# Minibinder substitutions at the surface of a DUF2573 protein

Target, a DUF2573 domain-containing protein from Bacillaceae: MDKTFKDQFDGLFEKYCDLLIGTSEADRQERVQMWALYTHMAKTMPNLVRHWNAEYPEFKLAMKQVSTEVKEMNEQHRENNQKRKDD

Starting minibinder, 94 residues: PSDEEIENMSFDELAEKAREAYDEVERLVEELEEEGPSEEVDDIEDEAISAIIEVGLIDNMRSEVESDPELWEAALNNLRSNLRELIELAERLQ

In silico complex, binder last:
């Protein structure tokens, strides 16, 4: 894979995280990535995801936590933007 | 709200109504989870979480899209689609 293309793709995803949750810190970026990929797989191959969740119930619970964390970070970022707008 | 009402809502109205619909989904999920675990309820909640995250992303991108007519129209359509999805998810829980 071309190094320039990879850098541009990484930059795109960092910008996505900045817009979504207000940071591209590596740990939080990883959670956004897991949520995004899981959501895509659940939409396009729901039988695979349902099978995996049935076989690994602890994974299902942890994945719900990741999704909830991304939602909470997104909500906090929105509230921070609203606070600055009101100022 | 009817399809016509949704088509006529402003950006801010669409975002606010989507948050209200999400809050209704969560209220219903909490009630149903008191009766015990349900795979269907969990799946609906996951779909709702994804929809409200997308609404939040679009809201955060407003200043970047509002001056481009094609991006603005796409943002409005995305908000409408997510609002309709959230309403449908709440209805499935009732």
């Amino acid at each position: 894979m071309d190094k320039t293309f990879k850098d541009q793709f990484d930059g795109l995803f960092e910008k996505y995280c900045d817009l979504l949750i207000g940071t591209s810190e590596a740990d939080r970026q990883e959670r956004v990535q897991m949520w995004a990929l899981y959501t895509h797989m659940a939409k396009t191959m729901p039988n695979l995801v349902r099978h995996w969740n049935a076989e690994y119930p602890e994974f299902k619970l942890a994945m719900k936590q990741v999704s909830t964390e991304v939602k909470e970070m997104n909500e906090q970022h929105r509230e921070n933007n609203q606070k600055r707008k009101d100022d | 709200p009817s399809d016509e009402e949704i088509e006529n809502m402003s950006f801010d109205e669409l975002a606010e109504k989507a948050r209200e619909a999400y809050d209704e989904v969560e209220r219903l999920v909490e009630e149903l989870e008191e009766e015990g675990p349900s795979e269907e309820v969990d799946d609906i909640e996951d779909e709702a979480i994804s929809a409200i995250i997308e609404v939040g992303l679009i809201d955060n991108m407003r200043s970047e899209v509002e001056s481009d007519p094609e991006l603005w129209e796409a943002a409005l359509n995305n908000l409408r689609s997510n609002l309709r999805e959230l309403i449908e998810l709440a209805e499935r829980l009732q």

The site lay on target helices and was covered mainly by binder helix 3. At its centre, binder Ile53 packed against target Leu20, Trp35, Val70 and Lys71, while binder Leu57 met target Tyr16, Leu19 and Leu20. Basic target residues flanked this patch, with Lys60 and Lys64 at one end and Arg78 at the other. All structures and binding outcomes here were computed, not measured.

## The lysine flank and the central patch

The D42W mutant was predicted to bind more tightly than the starting design. Binder Asp42, in helix 3, had rested against target Lys60 and made a backbone hydrogen bond to target Lys64. Tryptophan kept both contacts and added packing on target Leu61 and Lys64, while binder Ser50 gained a hydrogen bond to target Trp35. Lysine carries its charge on a long hydrocarbon stem, so this flank probably offered the ring a useful nonpolar surface. The mutant became the running best.

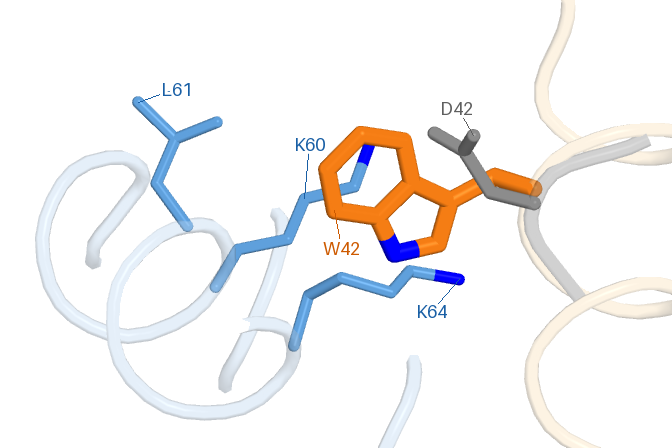
D42W beside target Lys60, Leu61 and Lys64, with the old side chain gray, the new one orange and target residues blue. Dashes in these pictures mark polar contacts in a single prediction; a bond that most other predictions lack is treated as absent in the text.

With I53M, modelled binding suffered greatly, and isoleucine stayed. Methionine reached the same central residues plus target Asn74, and binder Arg19 gained a salt bridge to target Glu75. However, binder Ser50 lost its hydrogen bonds to target Trp35 and Thr39, and binder Ile49 left target Ser67. The longer chain may have disturbed the seating of the helix.

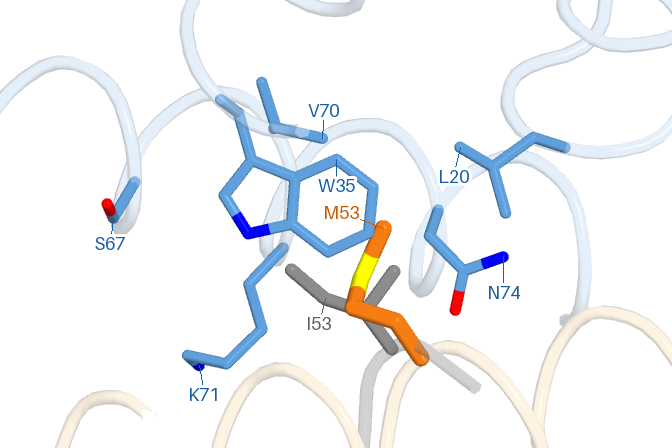
I53M among target Leu20, Trp35, Val70, Lys71 and Asn74.

## Around target Leu19

N60S/E85T was predicted to enhance affinity over the running best, and both substitutions were kept. Binder Asn60, in helix 3, had hydrogen-bonded to target Asn81 and the backbone of target Leu19; serine only grazed target Leu19, Asn74, His77 and Arg78. Binder Asp59 gained packing on target Arg78, while binder Glu39 lost a salt bridge to target Lys60. Position 85, in binder helix 4, had no stable contact before or after, but this pair alone could not assign the credit.

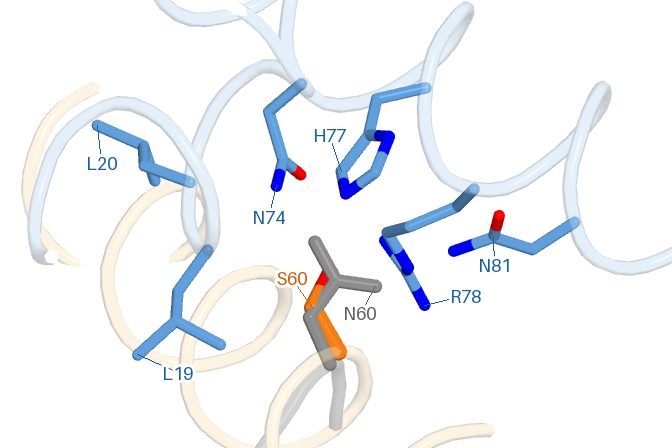
N60S near target Leu19, Asn74, His77, Arg78 and Asn81.

M61A helped computed binding and was carried forward too. Both methionine and alanine at this helix 3 position packed against target Leu19, so the contacts did not explain the gain. Possibly a methyl group was all that fitted comfortably.

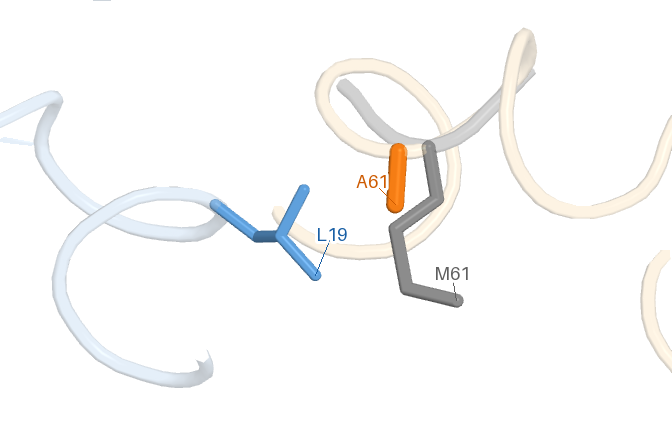
M61A beside target Leu19.

With the reversion S60N, the modelled binder held the target less firmly. In the running best, binder Ser60 now hydrogen-bonded to target Asn74. Asparagine instead bonded to the backbone of target Leu19 and Leu20 and leaned on target His77 and Arg78. Despite some new packing elsewhere, binder Gly56 lost its backbone hydrogen bond to target Asn74, and binder Glu64 left target Leu19. Serine was retained, its smaller size perhaps allowing a closer approach.

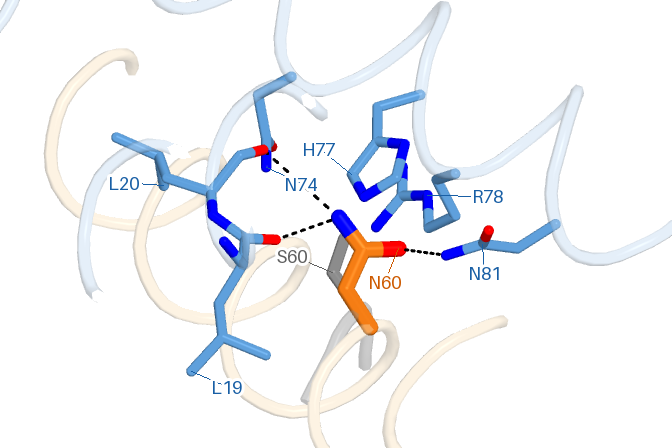
S60N near target Leu19, Leu20, Asn74, His77 and Arg78.

## Along binder helix 3

I53L/D59G was expected to bind far less tightly than the running best and was dropped. Leucine traded contact with target Leu20 for Asn74, and glycine removed the packing and salt bridge between binder Asp59 and target Arg78. The salt bridge from binder Asp46 to target Lys64 was among the further losses. Either substitution, or both, could have been responsible.

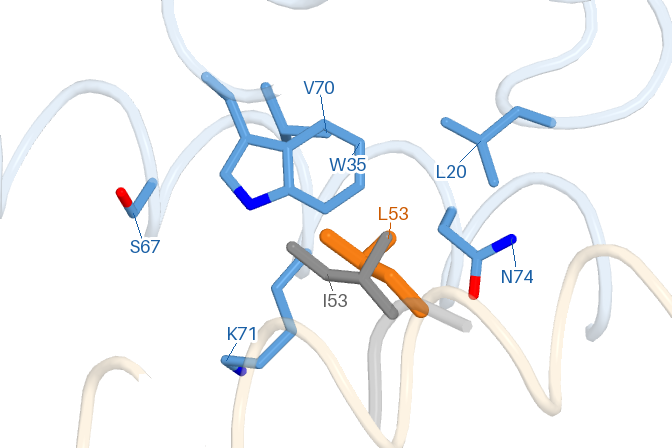
I53L among target Leu20, Trp35, Val70, Lys71 and Asn74.

Predicted binding suffered with W42D/E45D, which was not kept. Binder Asp42 formed a salt bridge to target Lys60 but gave up the ring's packing on target Leu61 and Lys64. Binder position 45 kept its salt bridge to target Lys64 despite the shorter chain.

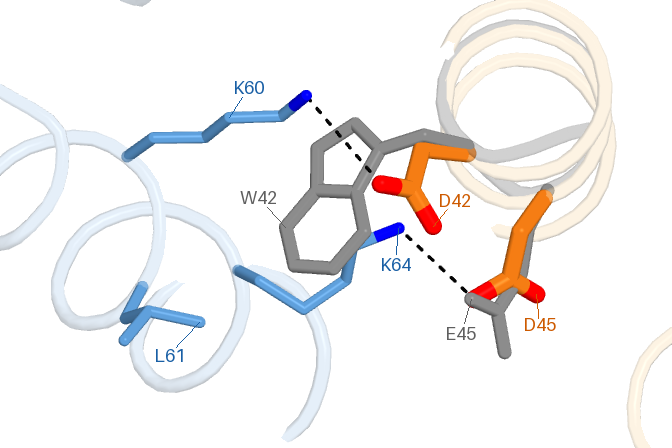
W42D/E45D facing target Lys60, Leu61 and Lys64.

W42D alone was also predicted to reduce affinity, with the same exchange of contacts at position 42. This isolated the reversion and suggested that broad packing was worth more here than an added salt bridge, whose charges must compete with water. Tryptophan stayed.

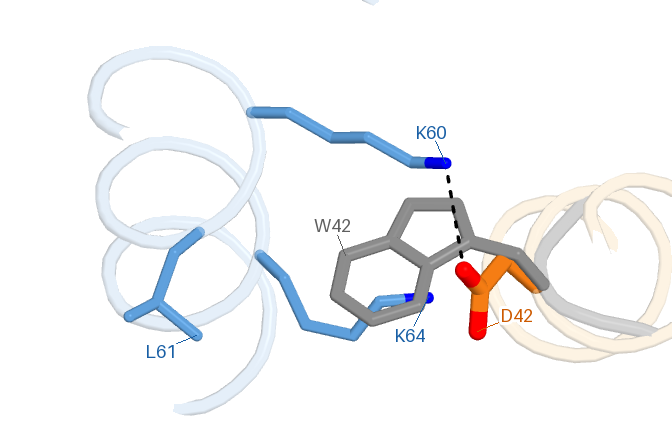
W42D facing target Lys60, Leu61 and Lys64.

W42E/G56I badly hurt modelled binding and was discarded. The binder could not be placed reliably, so no new contacts could be read. The pair removed the tryptophan and put a branched side chain where binder Gly56 had made a backbone hydrogen bond to target Asn74. Crowding there was plausible but was not tested separately.

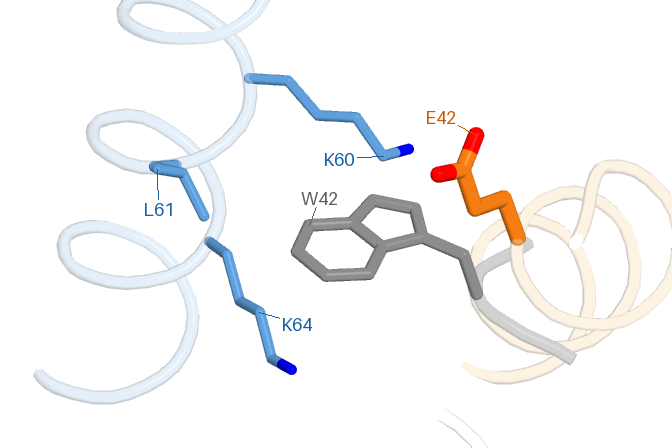
W42E with target Lys60, Leu61 and Lys64.

With S50L, the binder was computed to hold the target much less firmly, so serine remained. Its hydroxyl had hydrogen-bonded to target Trp35 and Thr39, whereas leucine merely brushed them. Binder Ile53 also lost target Leu20, and binder Asp43 lost a salt bridge to target Arg50, though binder Glu54 gained one to target Lys43. Even beside a hydrophobic patch, this spot appeared to need a small polar group.

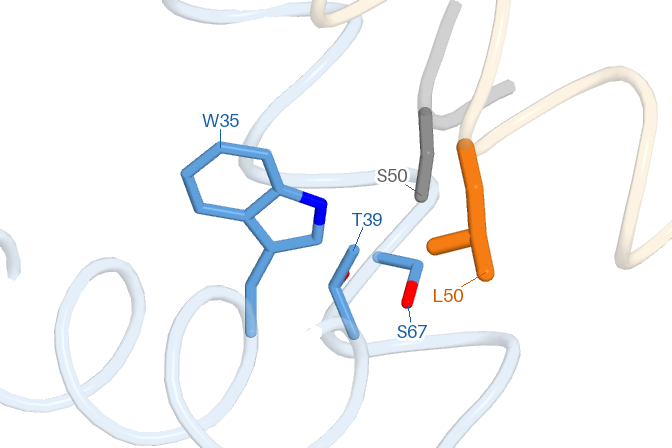
S50L near target Trp35, Thr39 and Ser67.

## Around target Arg50 and Lys64

The E39W mutant was expected to bind less tightly than the running best and was set aside. Binder Glu39, early in helix 3, had no persistent contact, and tryptophan reached target Arg50. Binder Trp42, however, left target Leu61 and Lys64 for Asn53, while binder Asp46 picked up target Tyr38 and Lys60. The new contacts seemed to come at the expense of better ones.

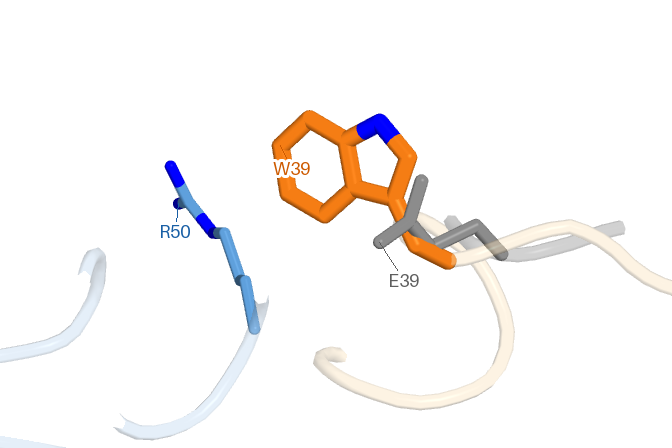
E39W beside target Arg50.

Predicted binding was essentially unaffected by E45W, which was not adopted. The salt bridge from binder Glu45 to target Lys64 gave way to ring packing on the same lysine, and binder Arg19 came near the like charge of target Lys71. One way of engaging Lys64 may have roughly replaced the other.

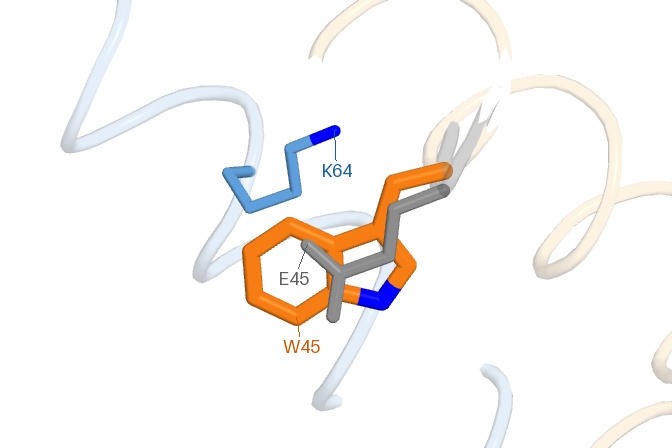
E45W beside target Lys64.

## The pocket at target Trp35

E45Q/I53W was predicted to reduce affinity sharply and was not kept. No trustworthy arrangement of the complex emerged. Glutamine removed the charge that had paired with target Lys64, and tryptophan put a bulky ring at the centre. Since E45W had tolerated loss of that charge, overfilling at position 53 was the likelier, though unproven, cause.

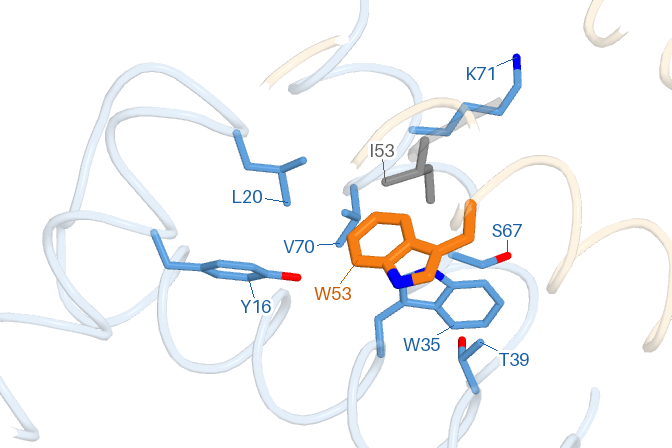
I53W with target Tyr16, Leu20, Trp35, Val70 and Lys71.

W42E/I53F also severely hurt computed binding, left the binder's placement uncertain, and was dropped. Phenylalanine may have been too large for the space isoleucine had occupied, but the simultaneous loss of binder Trp42 prevented a clean assignment.

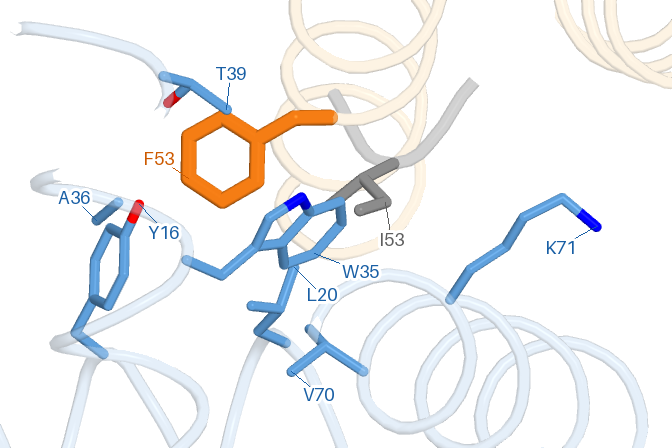
I53F with target Tyr16, Leu20, Trp35, Val70 and Lys71.

With I53S/E64I, the modelled binder held the target far less firmly, and neither substitution was retained. Serine touched only target Trp35, abandoning Leu20, Val70 and Lys71, while binder position 64, late in helix 3, packed on target Leu19 as before. Salt bridges rearranged, and binder Ser50 lost its hydrogen bond to target Trp35. An underfilled pocket was a reasonable inference, although E64I could have contributed.

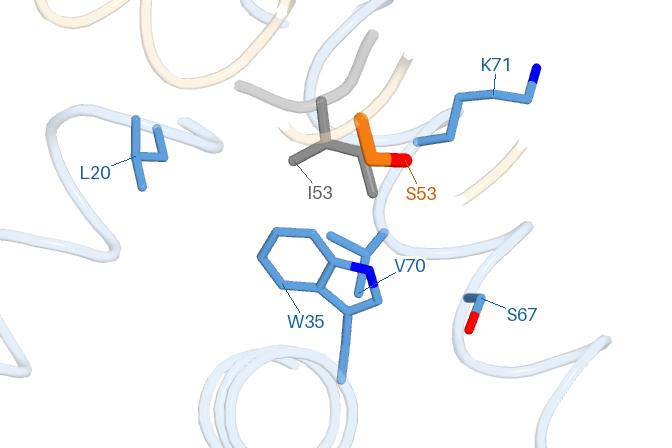
I53S among target Leu20, Trp35, Val70 and Lys71.

## The two ends of the site

L32A/D59E was expected to bind about as well as the running best, which stayed unchanged. Position 32, in binder helix 2, made no lasting target contact in either form. Binder Glu59 preserved the aspartate's packing and salt bridge with target Arg78, suggesting that the flexible arginine could accommodate either acid.

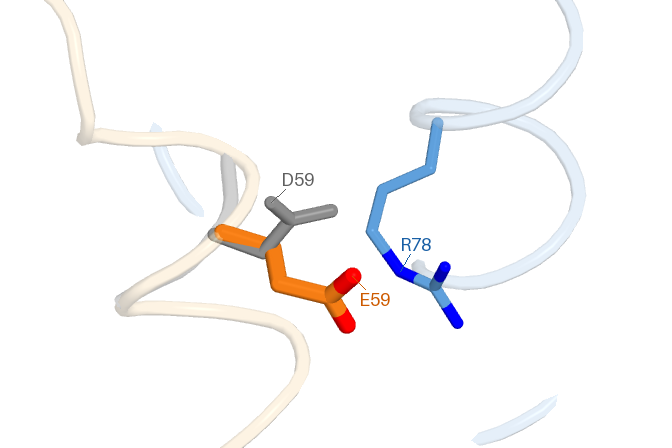
D59E beside target Arg78.

Computed binding suffered greatly with W42D/A61M, which was rejected. Binder Asp42 again exchanged packing for a salt bridge to target Lys60, and binder Met61 only skimmed target Leu19. Binder Gly56 and Ser60 both lost their hydrogen bonds to target Asn74, and binder Glu64 left target Leu19. The drop exceeded that for W42D alone, consistent with methionine pushing this end of the helix away.

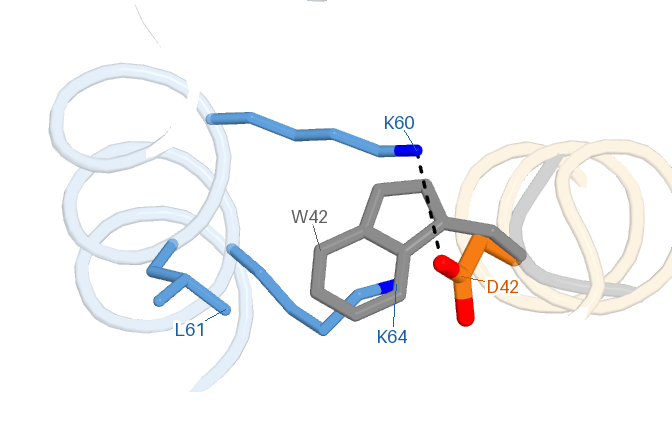
W42D with target Lys60, Leu61 and Lys64.

## The whole interface

The best design overall carried D42W/N60S/M61A/E85T. It was predicted to bind far better than the start, with a confidently modelled interface.

Final sequence: PSDEEIENMSFDELAEKAREAYDEVERLVEELEEEGPSEEVWDIEDEAISAIIEVGLIDSARSEVESDPELWEAALNNLRSNLRTLIELAERLQ

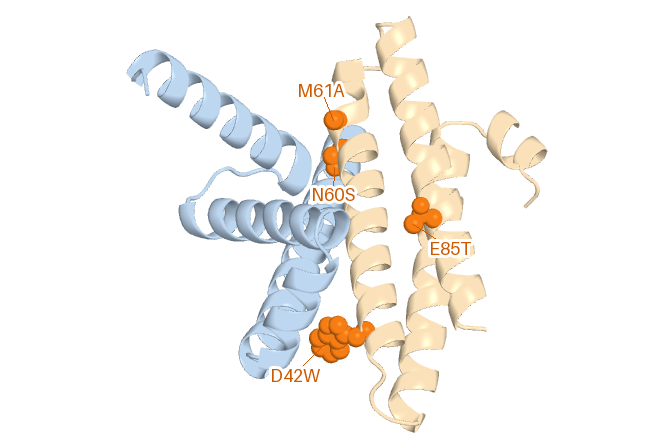
The final complex, with the target pale blue, the binder pale orange and the side chains of D42W/N60S/M61A/E85T as orange spheres.

The predictions favored a binder helix with a closely fitted hydrophobic centre: Ile53 against target Leu20, Trp35, Val70 and Lys71, supported by Ile49, Ile52 and Leu57, which were never varied. Every mutant replacing Ile53 fared far worse, although only methionine was tried alone. Next to that centre, they favored Ser50 for hydrogen bonding to target Trp35 and Thr39, and on the flank, the broad ring of Trp42 across target Lys60, Leu61 and Lys64.

Near target Leu19 and Asn74, the preference was for small binder residues: Ser60, Ala61 and, less certainly, Gly56. Acids at binder positions 43, 45, 46 and 59 complemented target Arg50, Lys64 and Arg78, with latitude for tryptophan at 45 and apparently glutamate at 59. The changes to avoid, by these predictions, were reshaping position 53, placing an acid at 42, and adding bulk at 39, 50, 60 or 61.